The target is CheW from Eubacteriales, a coupling protein of bacterial chemotaxis.

Target sequence: MAAEVSKQYIIIYLNNIPHAIEIKYIESIIVMQNITRIPKAQSYFKGVINLRGDVVPVMSLRLRLKMDECDYTNSTRIIILKLEEHGAPVGVIVDAVKEVISLDDSDIEKLSYDETEEKASNSLGIGKYKDELISILNVPSIIGGEKKND

Starting binder, a 71-residue minibinder: GIMYVIRFFEEQGLMEKVKIVAPPAFGPLMPLYSEKEILIETMKAFLTIMRDMGSITQEQFEEFMNELDNE

Predicted structure:
Amino acid sequence: MAAEVSKQYIIIYLNNIPHAIEIKYIESIIVMQNITRIPKAQSYFKGVINLRGDVVPVMSLRLRLKMDECDYTNSTRIIILKLEEHGAPVGVIVDAVKEVISLDDSDIEKLSYDETEEKASNSLGIGKYKDELISILNVPSIIGGEKKND
Amino acid sequence: GIMYVIRFFEEQGLMEKVKIVAPPAFGPLMPLYSEKEILIETMKAFLTIMRDMGSITQEQFEEFMNELDNE
Repeated sequence: MAAEVSKQYIIIYLNNIPHAIEIKYIESIIVMQNITRIPKAQSYFKGVINLRGDVVPVMSLRLRLKMDECDYTNSTRIIILKLEEHGAPVGVIVDAVKEVISLDDSDIEKLSYDETEEKASNSLGIGKYKDELISILNVPSIIGGEKKND
Repeated sequence: GIMYVIRFFEEQGLMEKVKIVAPPAFGPLMPLYSEKEILIETMKAFLTIMRDMGSITQEQFEEFMNELDNE
């Protein structure tokens, strides 16, 4: 009953603040490696990496969410994300990865009444887990980039 | 020029990845010059890492870099 409504998330940290990424978007989690920089790209794009023979663009999730950057540590990870099974992968740098959790709809409070605001927001809502409030990241909004003018 | 390199990237299935960093221009308010510049730098970074990992030869790399520098 409840299991059919629940979704799985991975808890990551940015500046000691927990955030959740739905596992369906996660292809893999890797340790930091050398990044080939792209001059003049958006500041949150750190560059590209060689991931087992594939060239994968990598962004700082801190900078994408308008936080200050920090030095990398042994806990720093790159999470390889895909919007769909055949989509191009994108790496996001996070301070640390903690655990996988399950949340159902009753555990999540949406932050927006409007689908347009929801699609533009970097957060889908707030999840409640073990007396903590955890921001649920809007992966399509984050890796899809800034909105284009029409 | 740049179209020669773009066709190679299309043949290799790489343009979807490039477009993540350097999306196509839409609408009249986005300057094509700055987006073309970002596209060129993005492709140069891809070519550099591809040469380093052996996916293209140094000769191919130099040819592609020259094509991009002619823009």

The site combines a target loop running through I38, P39 and K40 with strands carrying V48, V55 and P57. The binder meets it mainly with its second and third helices. Every structure here is a computer model, and every effect on binding is predicted from those models rather than measured. Each step makes one or two swaps in the parent, the best design so far.

Q: Binder A45, in helix 3, rests on target I38. What follows from A to E at position 45?

A: The variant is expected to be a weaker binder, and the parent stays. The model finds no reliable placement for it. A longer, charged side chain probably suits this close, nonpolar contact poorly.

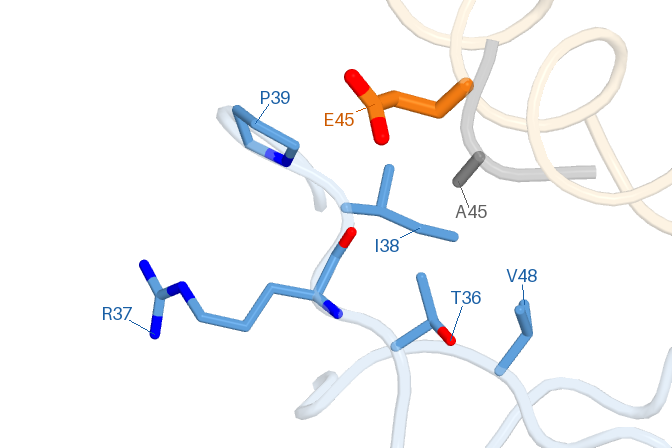
A to E at position 45 near target I38 and V48, with the old side chain gray, the new one orange and target residues blue. Here and below, any dashes link polar atoms that lie close in one sampled model; some don't hold up in repeat predictions, and the text doesn't count them.

Q: Binder T42, one turn away, also lies against target I38. What about T to M at position 42?

A: This swap is predicted to destabilize the complex and is dropped. No trustworthy arrangement emerges, so crowding by the longer methionine is only a guess.

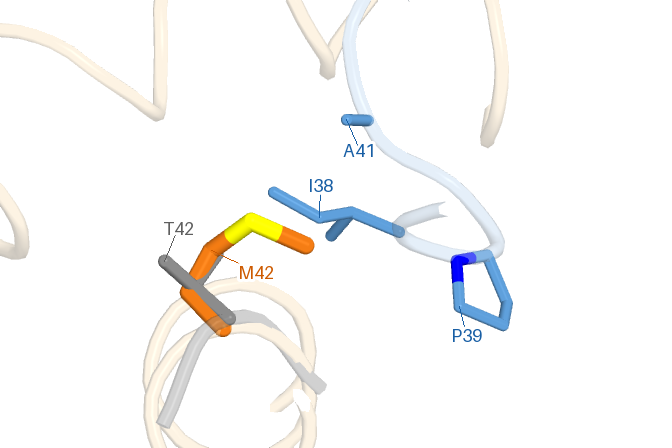
T to M at position 42, overlaid on the parent's arrangement, with target I38, P39 and A41.

Q: Binder E63, in helix 4, has no lasting contact with the target. What does E to K at position 63 do?

A: It comes out far ahead in the prediction and becomes the parent. Lysine makes no lasting contact either, yet the binder shifts. Its P23 now meets target I38 and A41 and forms a backbone hydrogen bond to Q42, while its I20 leaves F45, P57 and V90. The contacts do not explain how the charge reversal causes this.

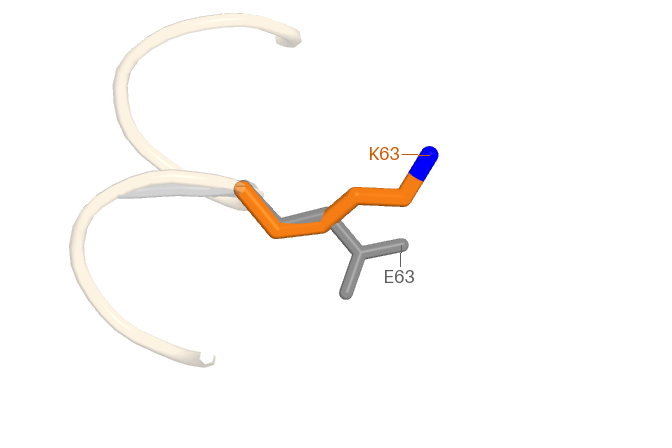
E to K at position 63, with the earlier binder overlaid on the new arrangement.

Q: Binder E11, in helix 1, is not engaged with the target, and P24, in helix 2, only grazes Q42. What happens with E to K at position 11 and P to I at position 24?

A: The pair is predicted to bind better, and both swaps carry forward. K11 stays unengaged, while I24 covers target F45 and P57 and hydrogen bonds to Q42 through its backbone. The binder shifts again: P23 gives up its contacts, A25 meets target F45 and pairs backbones with Q42, and F26 reaches target I38. Isoleucine plausibly suits this nonpolar patch, though neither swap is tested alone.

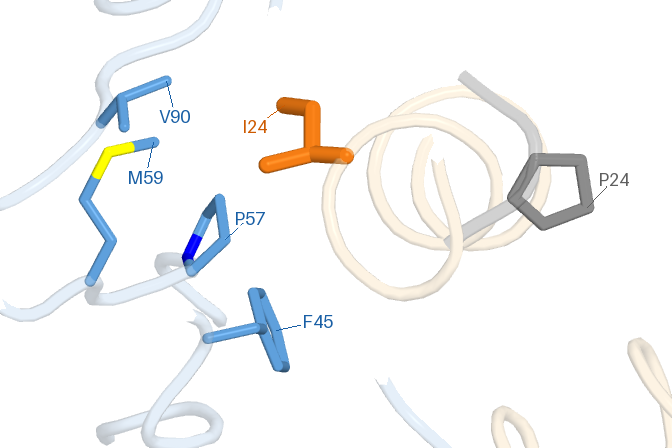
P to I at position 24, with the earlier binder overlaid on the new arrangement, beside target F45, P57, M59 and V90.

Q: Binder P28, in the loop after helix 2, brushes target Q42 and E146. How does P to S at position 28 fare?

A: The swap is expected to enhance affinity and joins the parent. Serine hydrogen bonds to Q42, and the backbone bond to that residue passes from binder I24 to F26. A small hydroxyl group likely gives the glutamine a partner that proline cannot offer.

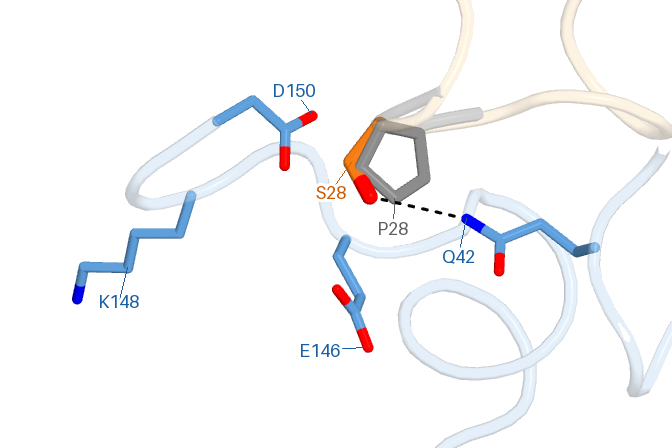
P to S at position 28, with target Q42, E146, K148 and D150.

Q: Next in that loop, binder L29 leans on target Q42. What comes of L to N at position 29?

A: Predicted binding is about the same, so leucine stays. Asparagine still touches Q42 and bonds to the backbone of target K40 and A41. Binder I24 regains its bond to Q42, but F26 and S28 lose theirs, so gains and losses may cancel.

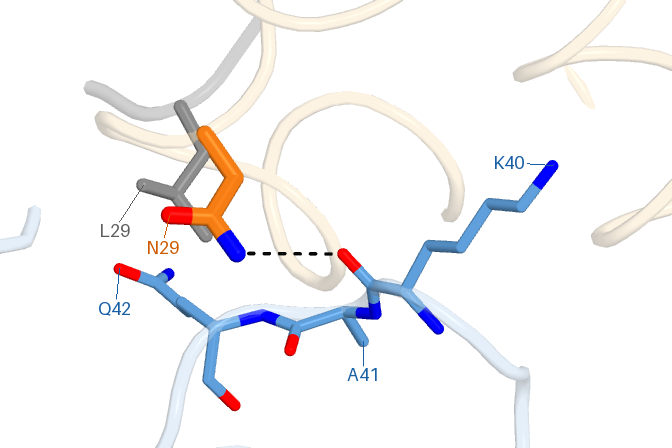
L to N at position 29, with target K40, A41 and Q42.

Q: Binder Y33, also in the loop, lies against target K40. What is the effect of Y to E at position 33?

A: The variant is expected to be a much weaker binder and is set aside. Despite its opposite charge, glutamate makes no steady contact with K40, and binder F26, S28 and L29 lose their links to Q42. The ring may support the loop by lying along the lysine's hydrocarbon stem.

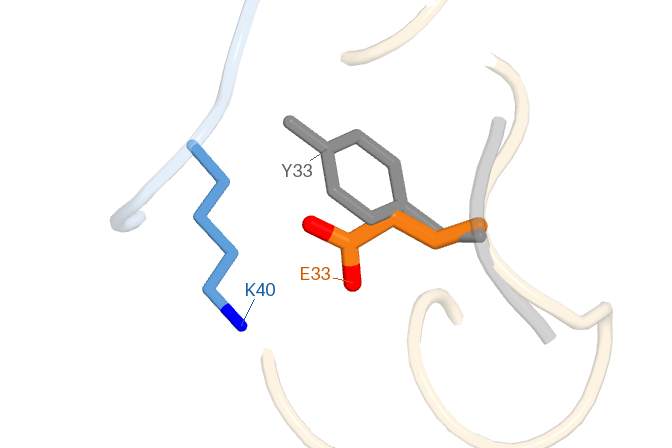
Y to E at position 33, with target K40.

Q: Binder S28 hydrogen bonds to target Q42, and Y33 contacts K40. Suppose we make S to Y at position 28 and Y to K at position 33?

A: Together they fall far behind in the prediction, and neither is kept. Y28 rests on target E146 in place of the serine's bond to Q42. K33 still touches K40, but brings like charges together. Either change could be costly.

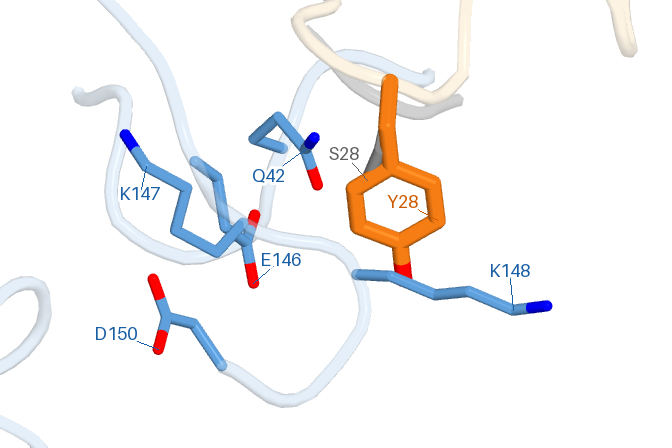
S to Y at position 28, with target Q42, E146, K147, K148 and D150.

Q: Binder A45 still sits on target I38. What about the positive charge of A to K at position 45?

A: It is predicted to destabilize the complex severely and is discarded. The model cannot place this binder with confidence. Since both charges fare poorly here, the likely trouble is size or polarity rather than sign.

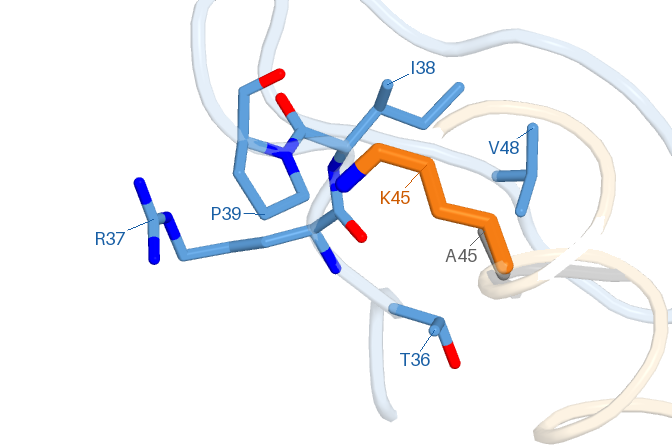
A to K at position 45, overlaid on the parent's arrangement, with target T36, R37, I38, P39 and V48.

Q: Binder A25 touches target F45, F26 lies on I38, K40 and A41, and both bond to Q42 through their backbones. What follows from A to Q at position 25 and F to Y at position 26?

A: The pair is predicted to bind worse, so the parent stands. The old contacts survive, Q25 adds target I38 and a bond to the backbone of G47, and Y26 bonds to the backbone of P39. Burying polar groups may cost more than these bonds return, though the swaps cannot be separated.

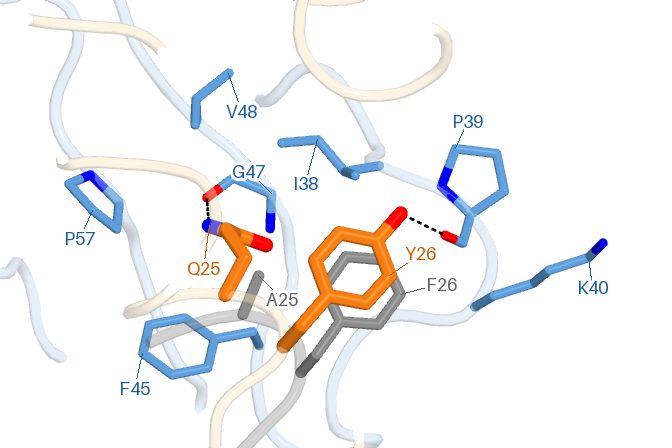
A to Q at position 25 and F to Y at position 26, with target I38, P39, K40, F45 and G47.

Q: Binder I24 covers target F45 and P57, and L29 touches Q42. How do I to Y at position 24 and L to N at position 29 fare?

A: They are expected to reduce affinity and are dropped. Y24 keeps its neighbors, bonds to Q42 through its backbone, and extends to target V90 and I143. N29 bonds to the backbone of K40, while F26 and S28 lose their bonds to Q42. Asparagine alone made little difference, so suspicion falls on the bulky tyrosine.

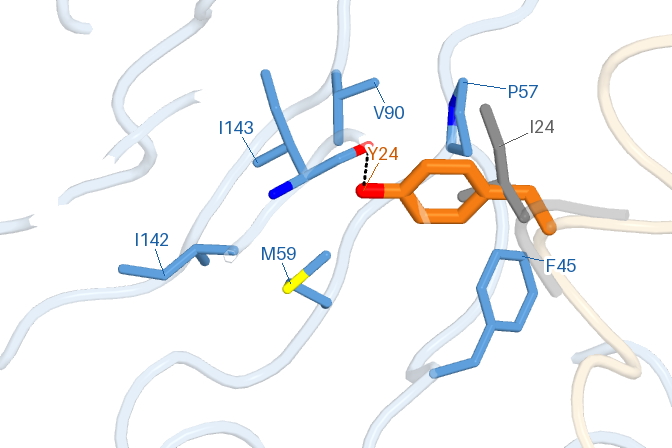
I to Y at position 24, with target F45, P57, V90 and I143.

Q: Binder A25 meets target F45 and Q42, while I49, in helix 3, lies across target V48, I49, N50 and V55. What happens with A to I at position 25 and I to Q at position 49?

A: The prediction puts this pair far behind, and the parent is unchanged. I25 adds contacts with target I38, A41 and P57, while binder V21 loses P57. Q49 bonds to T36 and the backbone of V48 and N50, but leaves V55. Crowding at 25 or lost nonpolar cover at 49 could be responsible.

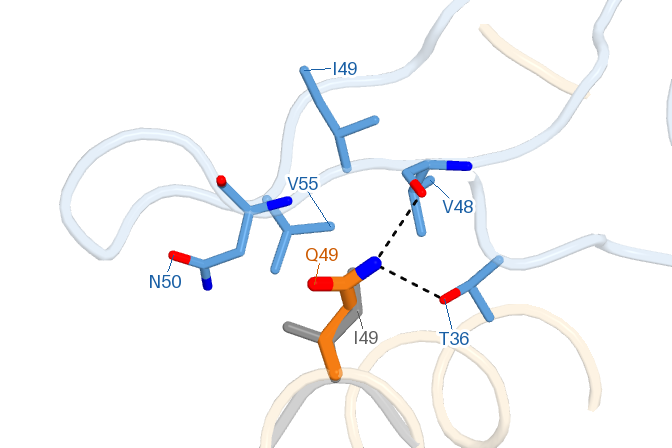
I to Q at position 49, with target T36, V48, I49, N50 and V55.

Q: Binder F26 and A45 both touch target I38, and F26 also reaches K40, A41 and Q42. What about F to V at position 26 with A to L at position 45?

A: The variant is predicted to bind much worse and is not kept. It has no dependable modelled position. Valine may leave a gap, and leucine may demand too much room.

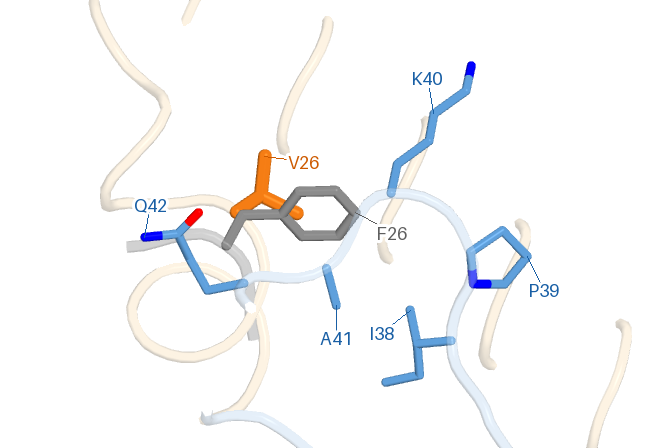
F to V at position 26, with target I38, P39, K40, A41 and Q42.

Q: Binder K17, in helix 2, forms a salt bridge with target D54. What does K to R at position 17 do?

A: Expected affinity hardly moves, and lysine stays. Arginine only skims D54 and V55, which suggests that this salt bridge contributes little.

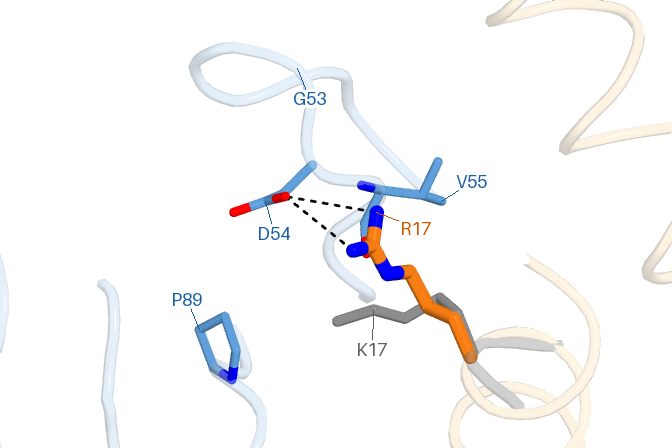
K to R at position 17, with target G53, D54, V55 and P89.

Q: Binder I24 rests on target F45 and P57, and Y33 on K40. What comes of I to M at position 24 and Y to Q at position 33?

A: The result is expected to be a far weaker binder and is passed over. M24 keeps both neighbors, adds V90 and takes over the backbone bond to Q42 from F26. Q33 scarcely reaches K40. Losing the ring fits the earlier results at 33, but methionine may share the blame.

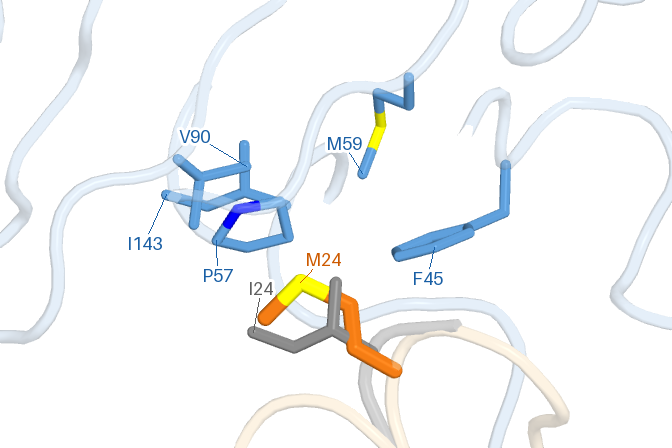
I to M at position 24, with target F45, P57, M59, V90 and I143.

Q: Binder F26 lies on target I38, K40 and A41 and bonds to Q42. What is the effect of F to E at position 26?

A: This swap is expected to reduce affinity sharply, so phenylalanine remains. Glutamate holds no steady contact, and binder S28 and L29 lose their links to Q42. The nonpolar ring probably anchors this stretch against the target loop.

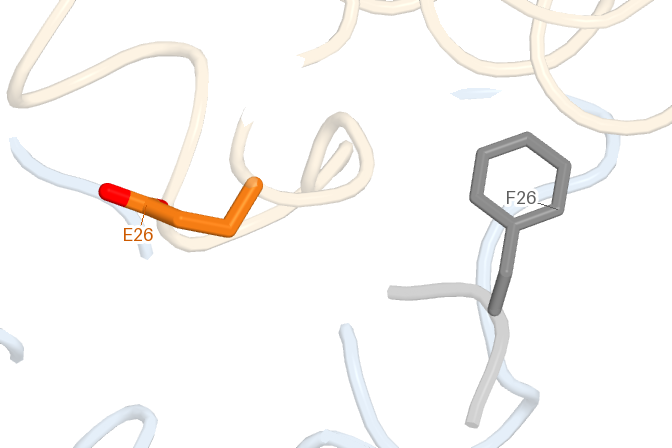
F to E at position 26, with the earlier binder overlaid on the new arrangement.

Q: Binder A45 contacts only target I38. How does A to L at position 45 fare alone?

A: It comes out far behind in the prediction, and alanine stays. Leucine touches target T36, R37, I38, F45 and V48, but binder E37 loses its salt bridge to K40, and E41 slips from P39 to K40. With a nonpolar replacement also faring poorly, size looks like the limit here.

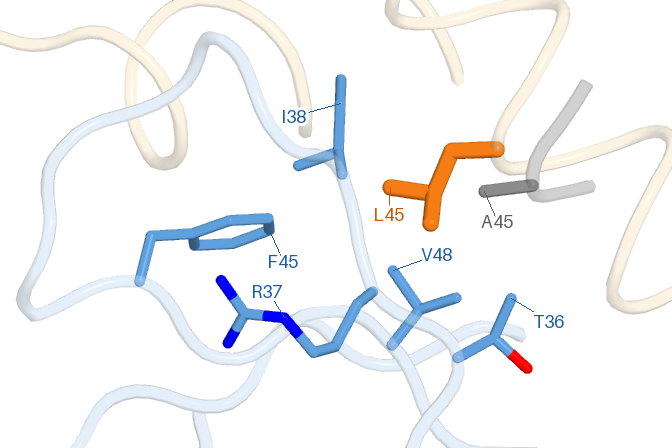
A to L at position 45, with target T36, R37, I38, F45 and V48.

Q: Binder E37, in helix 3, forms a salt bridge with target K40, and I49 spans target V48, I49, N50 and V55. What follows from E to D at position 37 and I to V at position 49?

A: The variant is predicted to bind about as well as the parent, which is retained. D37 has no steady partner and V49 touches only N50. Neither the bridge nor isoleucine's full reach seems essential.

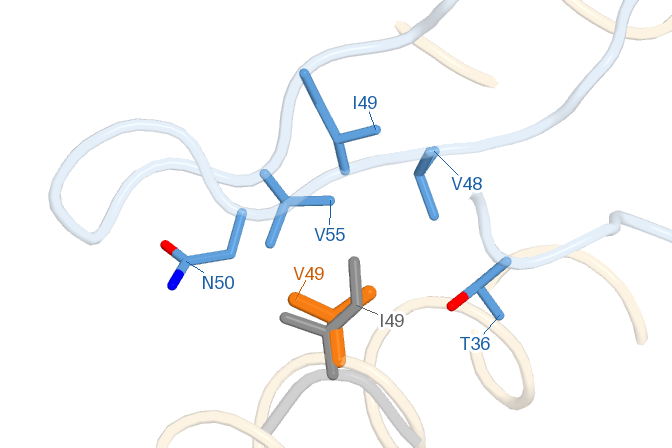
I to V at position 49, with target T36, V48, I49, N50 and V55.

The best design carries four swaps: E to K at positions 11 and 63, P to I at position 24, and P to S at position 28. It is predicted to bind far better than the starting binder, with a confidently modelled interface.

Final sequence: GIMYVIRFFEKQGLMEKVKIVAPIAFGSLMPLYSEKEILIETMKAFLTIMRDMGSITQEQFEKFMNELDNE

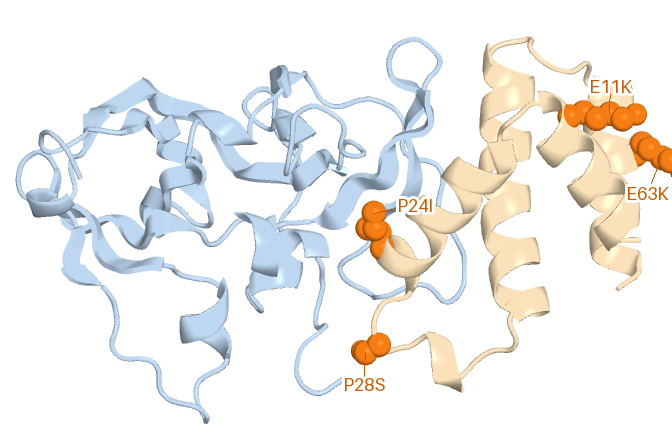
The final complex, with the target pale blue, the binder pale orange and side chains that differ from the start as orange spheres.

For this target, the predictions favor a binder that closely follows the loop from I38 to Q42 and covers F45 and P57. That means phenylalanine at binder position 26, tyrosine at 33 against target K40, and serine at 28 to bond with Q42. Isoleucine at 24 and alanine at 25 are favored over the larger residues tried, though those came only in paired swaps. In helix 3, the predictions favor alanine at 45, threonine over methionine at 42, and tentatively a nonpolar residue at 49. Lysine at 63 is favored for reasons the contacts do not reveal, while positions 17, 29 and 37 appear more tolerant.

The changes to avoid are enlarging position 45 and replacing either aromatic ring with glutamate. Extra contacts and hydrogen bonds alone do not assure better predicted binding.